# Editing an antibody against an Actinoplanes serine/threonine protein kinase

A tyrosine on one strand of the target meets both the heavy and light chains of the starting antibody Fv. Around it lie valines, acidic side chains and loops bearing aromatic rings. The target is a serine/threonine protein kinase from Actinoplanes, or possibly one domain of it.

Target sequence: MQQIEITHEGVSVTSRSDPLMSLFGTEMRPGVTDVVNLPWAEITRITLTRFDVPPGYPRSTSLEIDVAWGEYVTVHEDAEGFAAAVRELCRLSGRPITEDGPIWPAPDGS

Starting antibody: VH: EVQLQQSGAELVRPGALVKLSCKASGFTFTDYFMHWVKQRPEQGLEWIGRIDPYYGEAIYDPKFQGKASITADTSSNTAYLQLSSLTSEDTAVYYCARALGIFTKNTMAYWGQGTSVTVSS VL: DIQMTQSPASLSVSVGETVTITCRASENINKALAWYQQKQGKSPQLLVYAASKLADGVPSRFSGSGSGTQYSLKINSLQSEDFGNYYCQHKKSRDSLTFGGGTKLEIK

Structure prediction before any mutation:
């Protein structure tokens, strides 16, 4: 399960996995929470990507957040806050909401 | 605890096909890239490719395009490497490796024990 | 595609010495580089990522440095368990990775 939030400082992405519990209430696997807080200065571009998945999966959309030090963060469309984040990114960049393509930073950026 | 358990050694004939497995435990399988790495005897490491198990999307080094097929089964938390048209050049140890983190996708922090494949003519 | 050169290919040193292993890229890779150790008969292990970040559990005698096109792994005060092979790794293209040719570190 993922969560994305647009903040004043940048983009916050959280990934959570709950503990795996037995039928008797004992913990079989611990939960994990991973949080990245990406300041605007570390983000080089954000792209809305649609792609076809293997047979048996619906076509899906993701946010791809390119980071200056050679990694990138992928946020799946079922993430909590995804639609709100897309709207806010487009508002901040002055770009129209589209099905795919660049959504941040502002065009003709410099 | 993150664990990657690879399938047992394979002895195969040239021209055959082999499918290696890497069973994951201790983490959410669909959150992390899974990489495959080849090491020929007395040689260095070669990156074969990786899969995003969430989307089932695999990408390969050009040297392995057409040779390797990487898949994932999210119901069994298992990644697979299939090698086709085997030759003596495919004799190697094959490792699976999980990305360090959700956001450090290209850093291989957790490695399986390796599967030896021997192609004997 | 980005080309990488790892040097030296082998090195014979004594316990207690300080060693530097180098990787050079054909273009700026902006610190997108990792270092791995592989002891004989074992799986590789991550030492350093993002050029200089030490992986959890790695002794502080290991350090990574560099920027632009040149990167180094330094091992201070070698221990007997440090002998083996060392590999740098970087992205070859946007979604493709490659390893350096490796450095065999042997006891003198």

All structures and outcomes here are computed predictions, not measurements. Antibody residues are marked heavy or light and numbered sequentially along each chain. Each step is compared with the reference, the best design so far.

## Step 1: asparagine in place of heavy Tyr54

Heavy Tyr54, in CDR-H2, rests against target His76 and hydrogen-bonds to target Asp78. True or false: the asparagine variant and the reference are predicted to bind about equally?

False; predicted binding is worse. The variant has no reliable pose, but asparagine is probably too short to serve both partners.

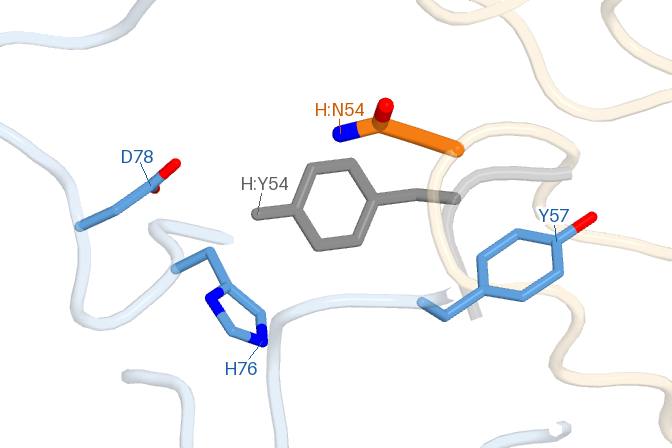
Asparagine (orange) in place of heavy Tyr54 (gray), with target Tyr57, His76 and Asp78 (blue). Each close-up shows one of several predicted models, with close polar atoms joined by dashes; the discussion ignores those that don't recur across predictions.

## Step 2: threonine in place of heavy Glu57, tyrosine in place of light Asn30

Heavy Glu57, in CDR-H2, has no steady partner, while light Asn30, in CDR-L1, hydrogen-bonds to the backbone of target Ala68. What happens to affinity with threonine and tyrosine there?

Predicted affinity rises, and both edits enter the reference. Heavy Thr57 meets target Phe51, and light Tyr30 lies against target Trp69. Heavy Tyr55 gains contact with target Thr61 but loses its hydrogen bond to target His76. Heavy Ile102 leaves target Asp34, and heavy Lys105 loses its backbone bond to target Glu71. Covering the aromatic rings may outweigh these losses, though neither edit can be credited alone.

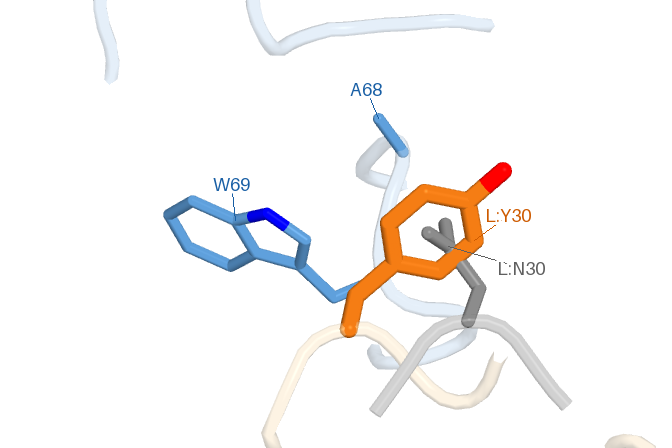
Tyrosine in place of light Asn30, with target Ala68 and Trp69.

## Step 3: isoleucine in place of heavy Tyr32

Heavy Tyr32, in CDR-H1, only grazes target Val32. If you ordered the isoleucine variant, should you expect better or worse binding?

Worse; predicted binding drops. The new pose is uncertain, and so faint a contact does not explain the loss.

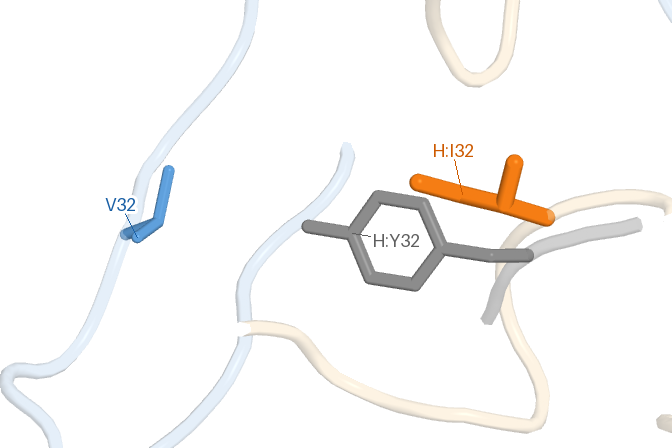
Isoleucine in place of heavy Tyr32, with target Val32.

## Step 4: valine in place of light Asp95

Light Asp95, in CDR-L3, hydrogen-bonds to target Tyr72, the tyrosine both chains meet. Does valine raise, lower or preserve binding?

It lowers predicted binding sharply. No dependable pose emerges, but valine's side chain cannot hydrogen-bond, which is a likely cause.

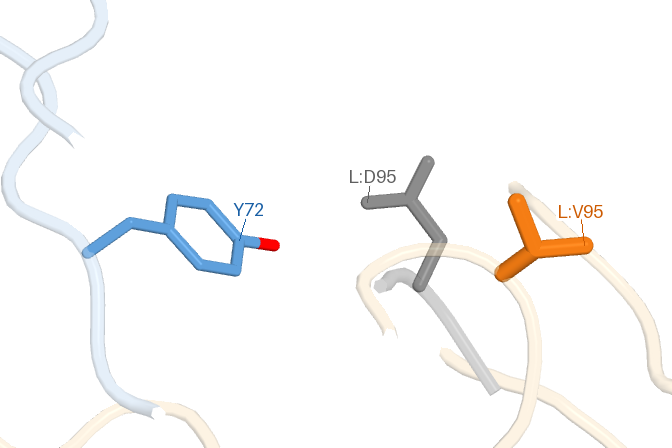
Valine in place of light Asp95, with target Tyr72.

## Step 5: tyrosine in place of heavy Lys105, tryptophan in place of light Arg94

Heavy Lys105, in CDR-H3, brushes target Tyr72 and Thr74. Light Arg94, in CDR-L3, leans on target Tyr72 and forms salt bridges with target Glu64 and Asp66, despite the like charge of target Arg45 nearby. How does binding shift, if at all, with both aromatic replacements?

Predicted binding shifts far downward, and the pose is unresolved. Removing positive charge beside acidic residues plausibly hurts, but this step cannot divide the blame.

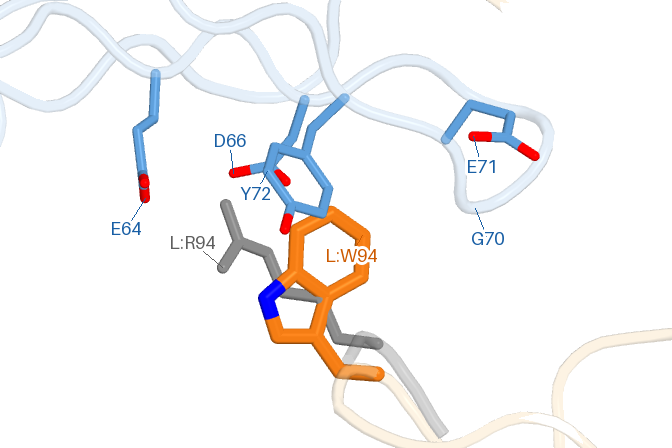
Tryptophan in place of light Arg94, laid onto the earlier design's pose, with target Glu64, Asp66 and Tyr72.

## Step 6: histidine in place of heavy Tyr54

Heavy Tyr54 still touches target His76 and bonds to target Asp78. Does histidine make the association less stable?

Yes, the modelled association is far less stable, with no trustworthy pose. Since asparagine also loses ground, the position seems to need tyrosine's reach and hydroxyl, which a smaller polar ring lacks.

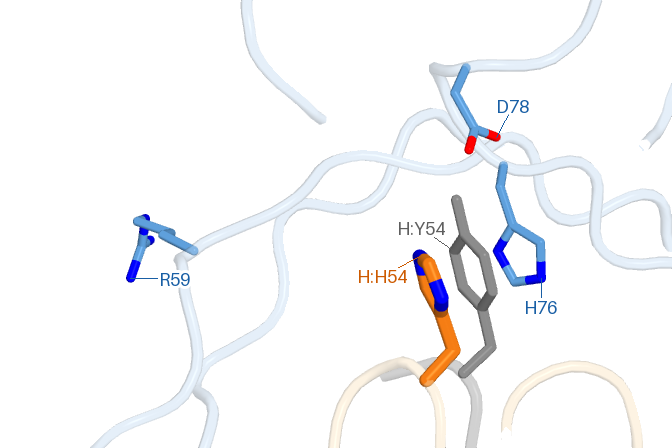
Histidine in place of heavy Tyr54, with target Arg59, His76 and Asp78.

## Step 7: leucine in place of heavy Tyr55

Heavy Tyr55, in CDR-H2, nestles among target Phe51, Val53, Arg59, Ser60, Thr61, Ser62 and His76, hydrogen-bonding to that threonine's backbone. Is it true that leucine leaves predicted binding about equal?

No, the variant is predicted to bind worse. Leucine keeps only the contact with target Phe51, suggesting that hydrophobicity cannot replace the broad ring and its hydroxyl.

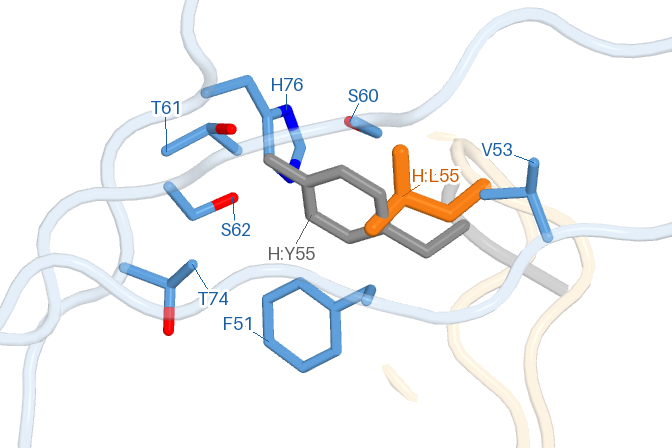
Leucine in place of heavy Tyr55, with target Phe51, Thr61 and His76.

## Step 8: arginine in place of heavy Tyr55, tryptophan in place of light Ala32

Heavy Tyr55 fills the same niche, and light Ala32, in CDR-L1, just reaches target Trp69. What do arginine and tryptophan together do to affinity?

Computed affinity falls, and the new contacts cannot be read with confidence. Losing the tyrosine may be enough, though the bulky tryptophan could contribute.

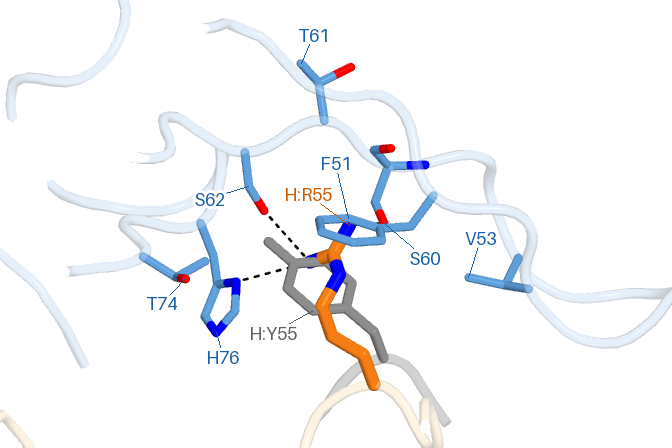
Arginine in place of heavy Tyr55, with target Phe51, Thr61 and His76.

## Step 9: glutamine in place of heavy Phe103

Heavy Phe103, in CDR-H3, covers target Val13, Ser15, Asp34, Val36 and Val73. Would the glutamine variant be a better or worse binder to order?

Worse, by prediction. Its placement is unclear, but a polar amide probably suits this valine-rich patch less than a phenyl ring does.

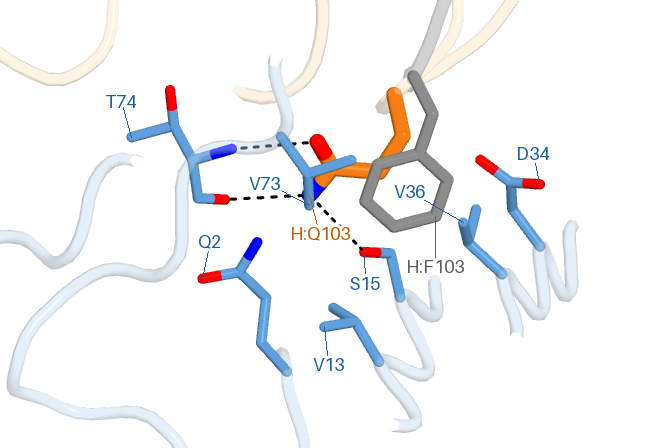
Glutamine in place of heavy Phe103, with target Val13, Val36 and Val73.

## Step 10: tyrosine in place of heavy Lys105

Heavy Lys105 makes only glancing contact with target Tyr72 and Thr74. Does tyrosine on its own raise, lower or preserve binding?

It greatly lowers predicted binding and leaves no settled pose. The sparse contacts do not explain this, though lysine's charge or slender shape may matter. This edit could account for step 5, so the cost of replacing light Arg94 remains unknown.

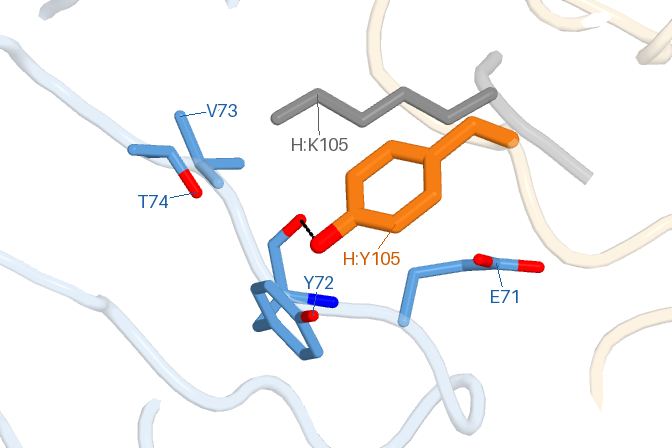
Tyrosine in place of heavy Lys105, with target Glu71, Tyr72 and Thr74.

## Step 11: leucine in place of heavy Gly26

Heavy Gly26, in CDR-H1, skims target Arg29. How does binding shift, if at all, with leucine?

Predicted binding shifts upward, and the edit joins the reference. Leucine also only skims that arginine, but heavy Lys105 now presses against target Tyr72 and hydrogen-bonds to its backbone. The benefit may be indirect, perhaps from replacing a flexible glycine.

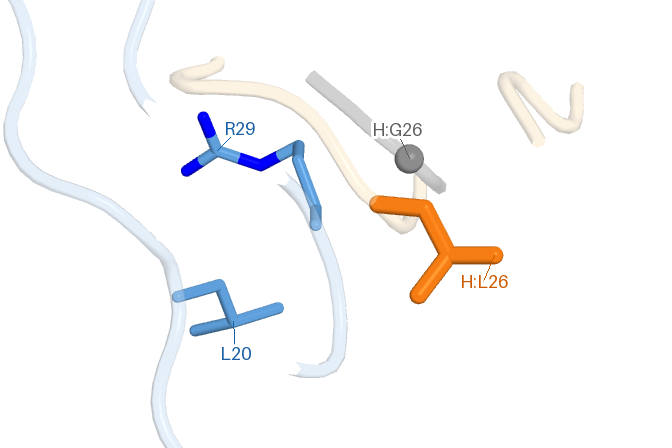
Leucine in place of heavy Gly26, with target Leu20 and Arg29.

## Step 12: proline in place of heavy Ile102

Heavy Ile102, in CDR-H3, sits against target Ser15. Does proline make the association less stable?

No, the modelled association becomes far more stable, and this variant is the new reference. Proline contacts both target Ser15 and Asp34, while heavy Phe103 adds target Thr14. Proline restricts the backbone and may hold the loop in a shape that fits these strands.

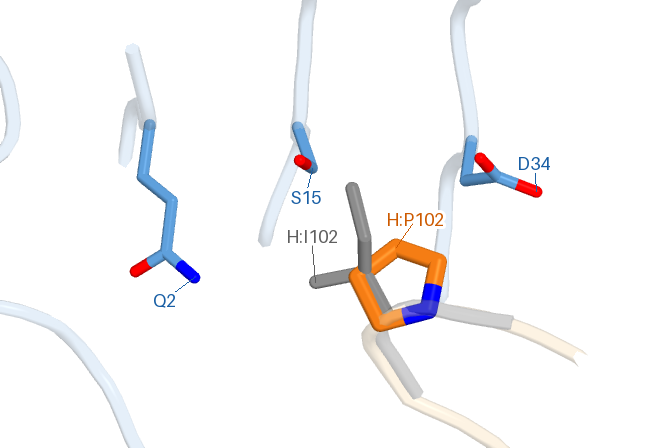
Proline in place of heavy Ile102, with target Gln2, Ser15 and Asp34.

## Step 13: leucine in place of heavy Tyr55, lysine in place of heavy Gly56

Heavy Tyr55 holds its niche, now bonding to the backbones of target Thr61 and Glu77. Next to it, heavy Gly56 lightly touches target Pro54 and Tyr57. True or false: the double variant is predicted to match the reference?

False; predicted binding is far worse. Leucine keeps only target Phe51 and His76, and lysine grazes target Tyr57. Heavy Arg50 gains a hydrogen bond to target Tyr72, but heavy Tyr54 loses its packing against target Arg59, and heavy Ala72 its backbone bond to target Tyr57. Leucine was already harmful alone in an earlier reference; replacing glycine may also distort the loop.

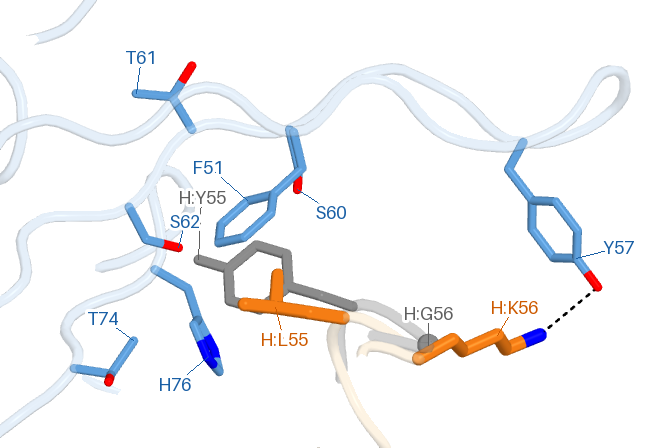
Leucine in place of heavy Tyr55 and lysine in place of heavy Gly56, with target Phe51, Tyr57 and His76.

## Step 14: glutamate in place of heavy Leu26

Heavy Leu26 has marginal contact with target Leu20 and Arg29. What happens to affinity with glutamate?

Predicted affinity holds about steady, and the reference keeps leucine. Glutamate merely brushes target Arg29, forming no salt bridge. The gain in step 11 therefore seems not to require a hydrophobic side chain.

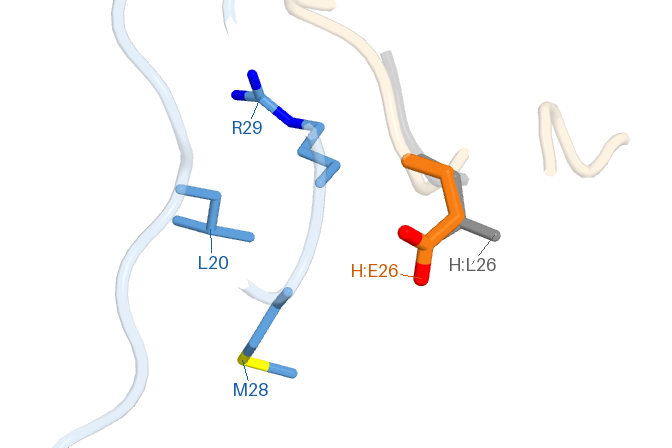
Glutamate in place of heavy Leu26, with target Leu20, Met28 and Arg29.

## Step 15: threonine in place of heavy Leu26, tryptophan in place of light Asp95

Heavy Leu26 skirts target Leu20 and Arg29, while light Asp95 hydrogen-bonds to target Tyr72. Should someone ordering this double variant expect better or worse binding?

Much worse, by prediction. Threonine hardly reaches target Arg29, and tryptophan grazes target Tyr72 without the hydrogen bond. Packing is also lost between heavy Tyr54 and target Asp78, and between light Arg94 and target Tyr72. Step 4 makes the missing aspartate the likelier cause, although neither edit is tested alone.

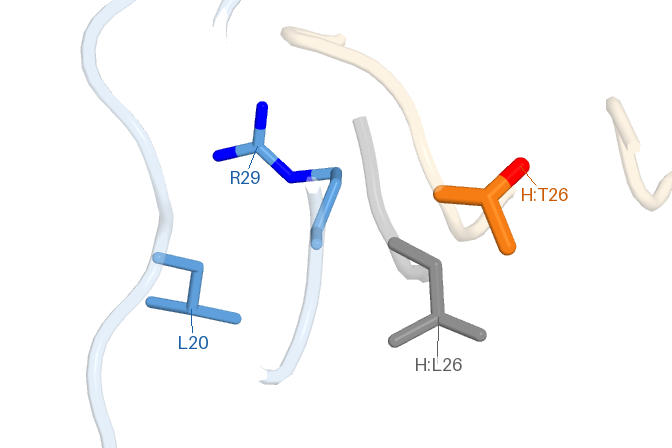
Threonine in place of heavy Leu26, with target Leu20 and Arg29.

## Step 16: tryptophan in place of light Tyr30

Light Tyr30 lies against target Trp69. Does tryptophan raise, lower or preserve binding?

It roughly preserves predicted binding, so tyrosine stays. Tryptophan meets the same partner, suggesting that either ring covers it adequately.

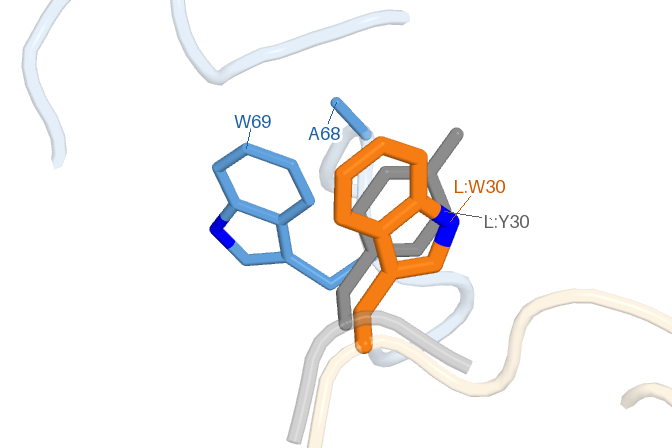
Tryptophan in place of light Tyr30, with target Ala68 and Trp69.

## What the target wants from a binder

The best design comes from step 12. It carries leucine in place of heavy Gly26, threonine in place of heavy Glu57, proline in place of heavy Ile102 and tyrosine in place of light Asn30. It is predicted to bind far better than the start, with a confidently modelled interface.

Final antibody: VH: EVQLQQSGAELVRPGALVKLSCKASLFTFTDYFMHWVKQRPEQGLEWIGRIDPYYGTAIYDPKFQGKASITADTSSNTAYLQLSSLTSEDTAVYYCARALGPFTKNTMAYWGQGTSVTVSS VL: DIQMTQSPASLSVSVGETVTITCRASENIYKALAWYQQKQGKSPQLLVYAASKLADGVPSRFSGSGSGTQYSLKINSLQSEDFGNYYCQHKKSRDSLTFGGGTKLEIK

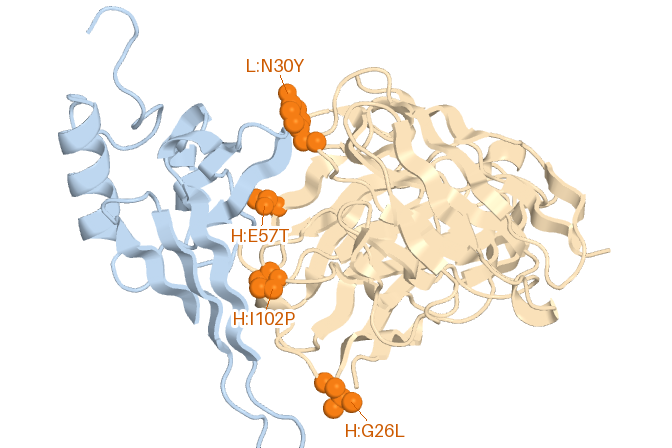
The final complex, with the target pale blue, the antibody pale orange and side chains that differ from the start as orange spheres.

The predictions favor tyrosines at heavy 54 and 55, combining packing with hydrogen bonds around target His76, and phenylalanine at heavy 103 over the target's valines, with proline just before it. Around target Tyr72 and Thr74, they favor light Asp95 and heavy Lys105. Light Arg94 supplies salt bridges there, though its contribution is never isolated.

Elsewhere the predictions allow more choice: tyrosine or tryptophan at light 30, and leucine or glutamate over glycine at heavy 26. Threonine at heavy 57, against target Phe51, is supported only as part of a pair. They disfavor shrinking the tyrosines at heavy 32, 54 and 55, putting a polar amide at heavy 103 or an aromatic ring at heavy 105, and giving up the hydrogen bond from light Asp95 to target Tyr72.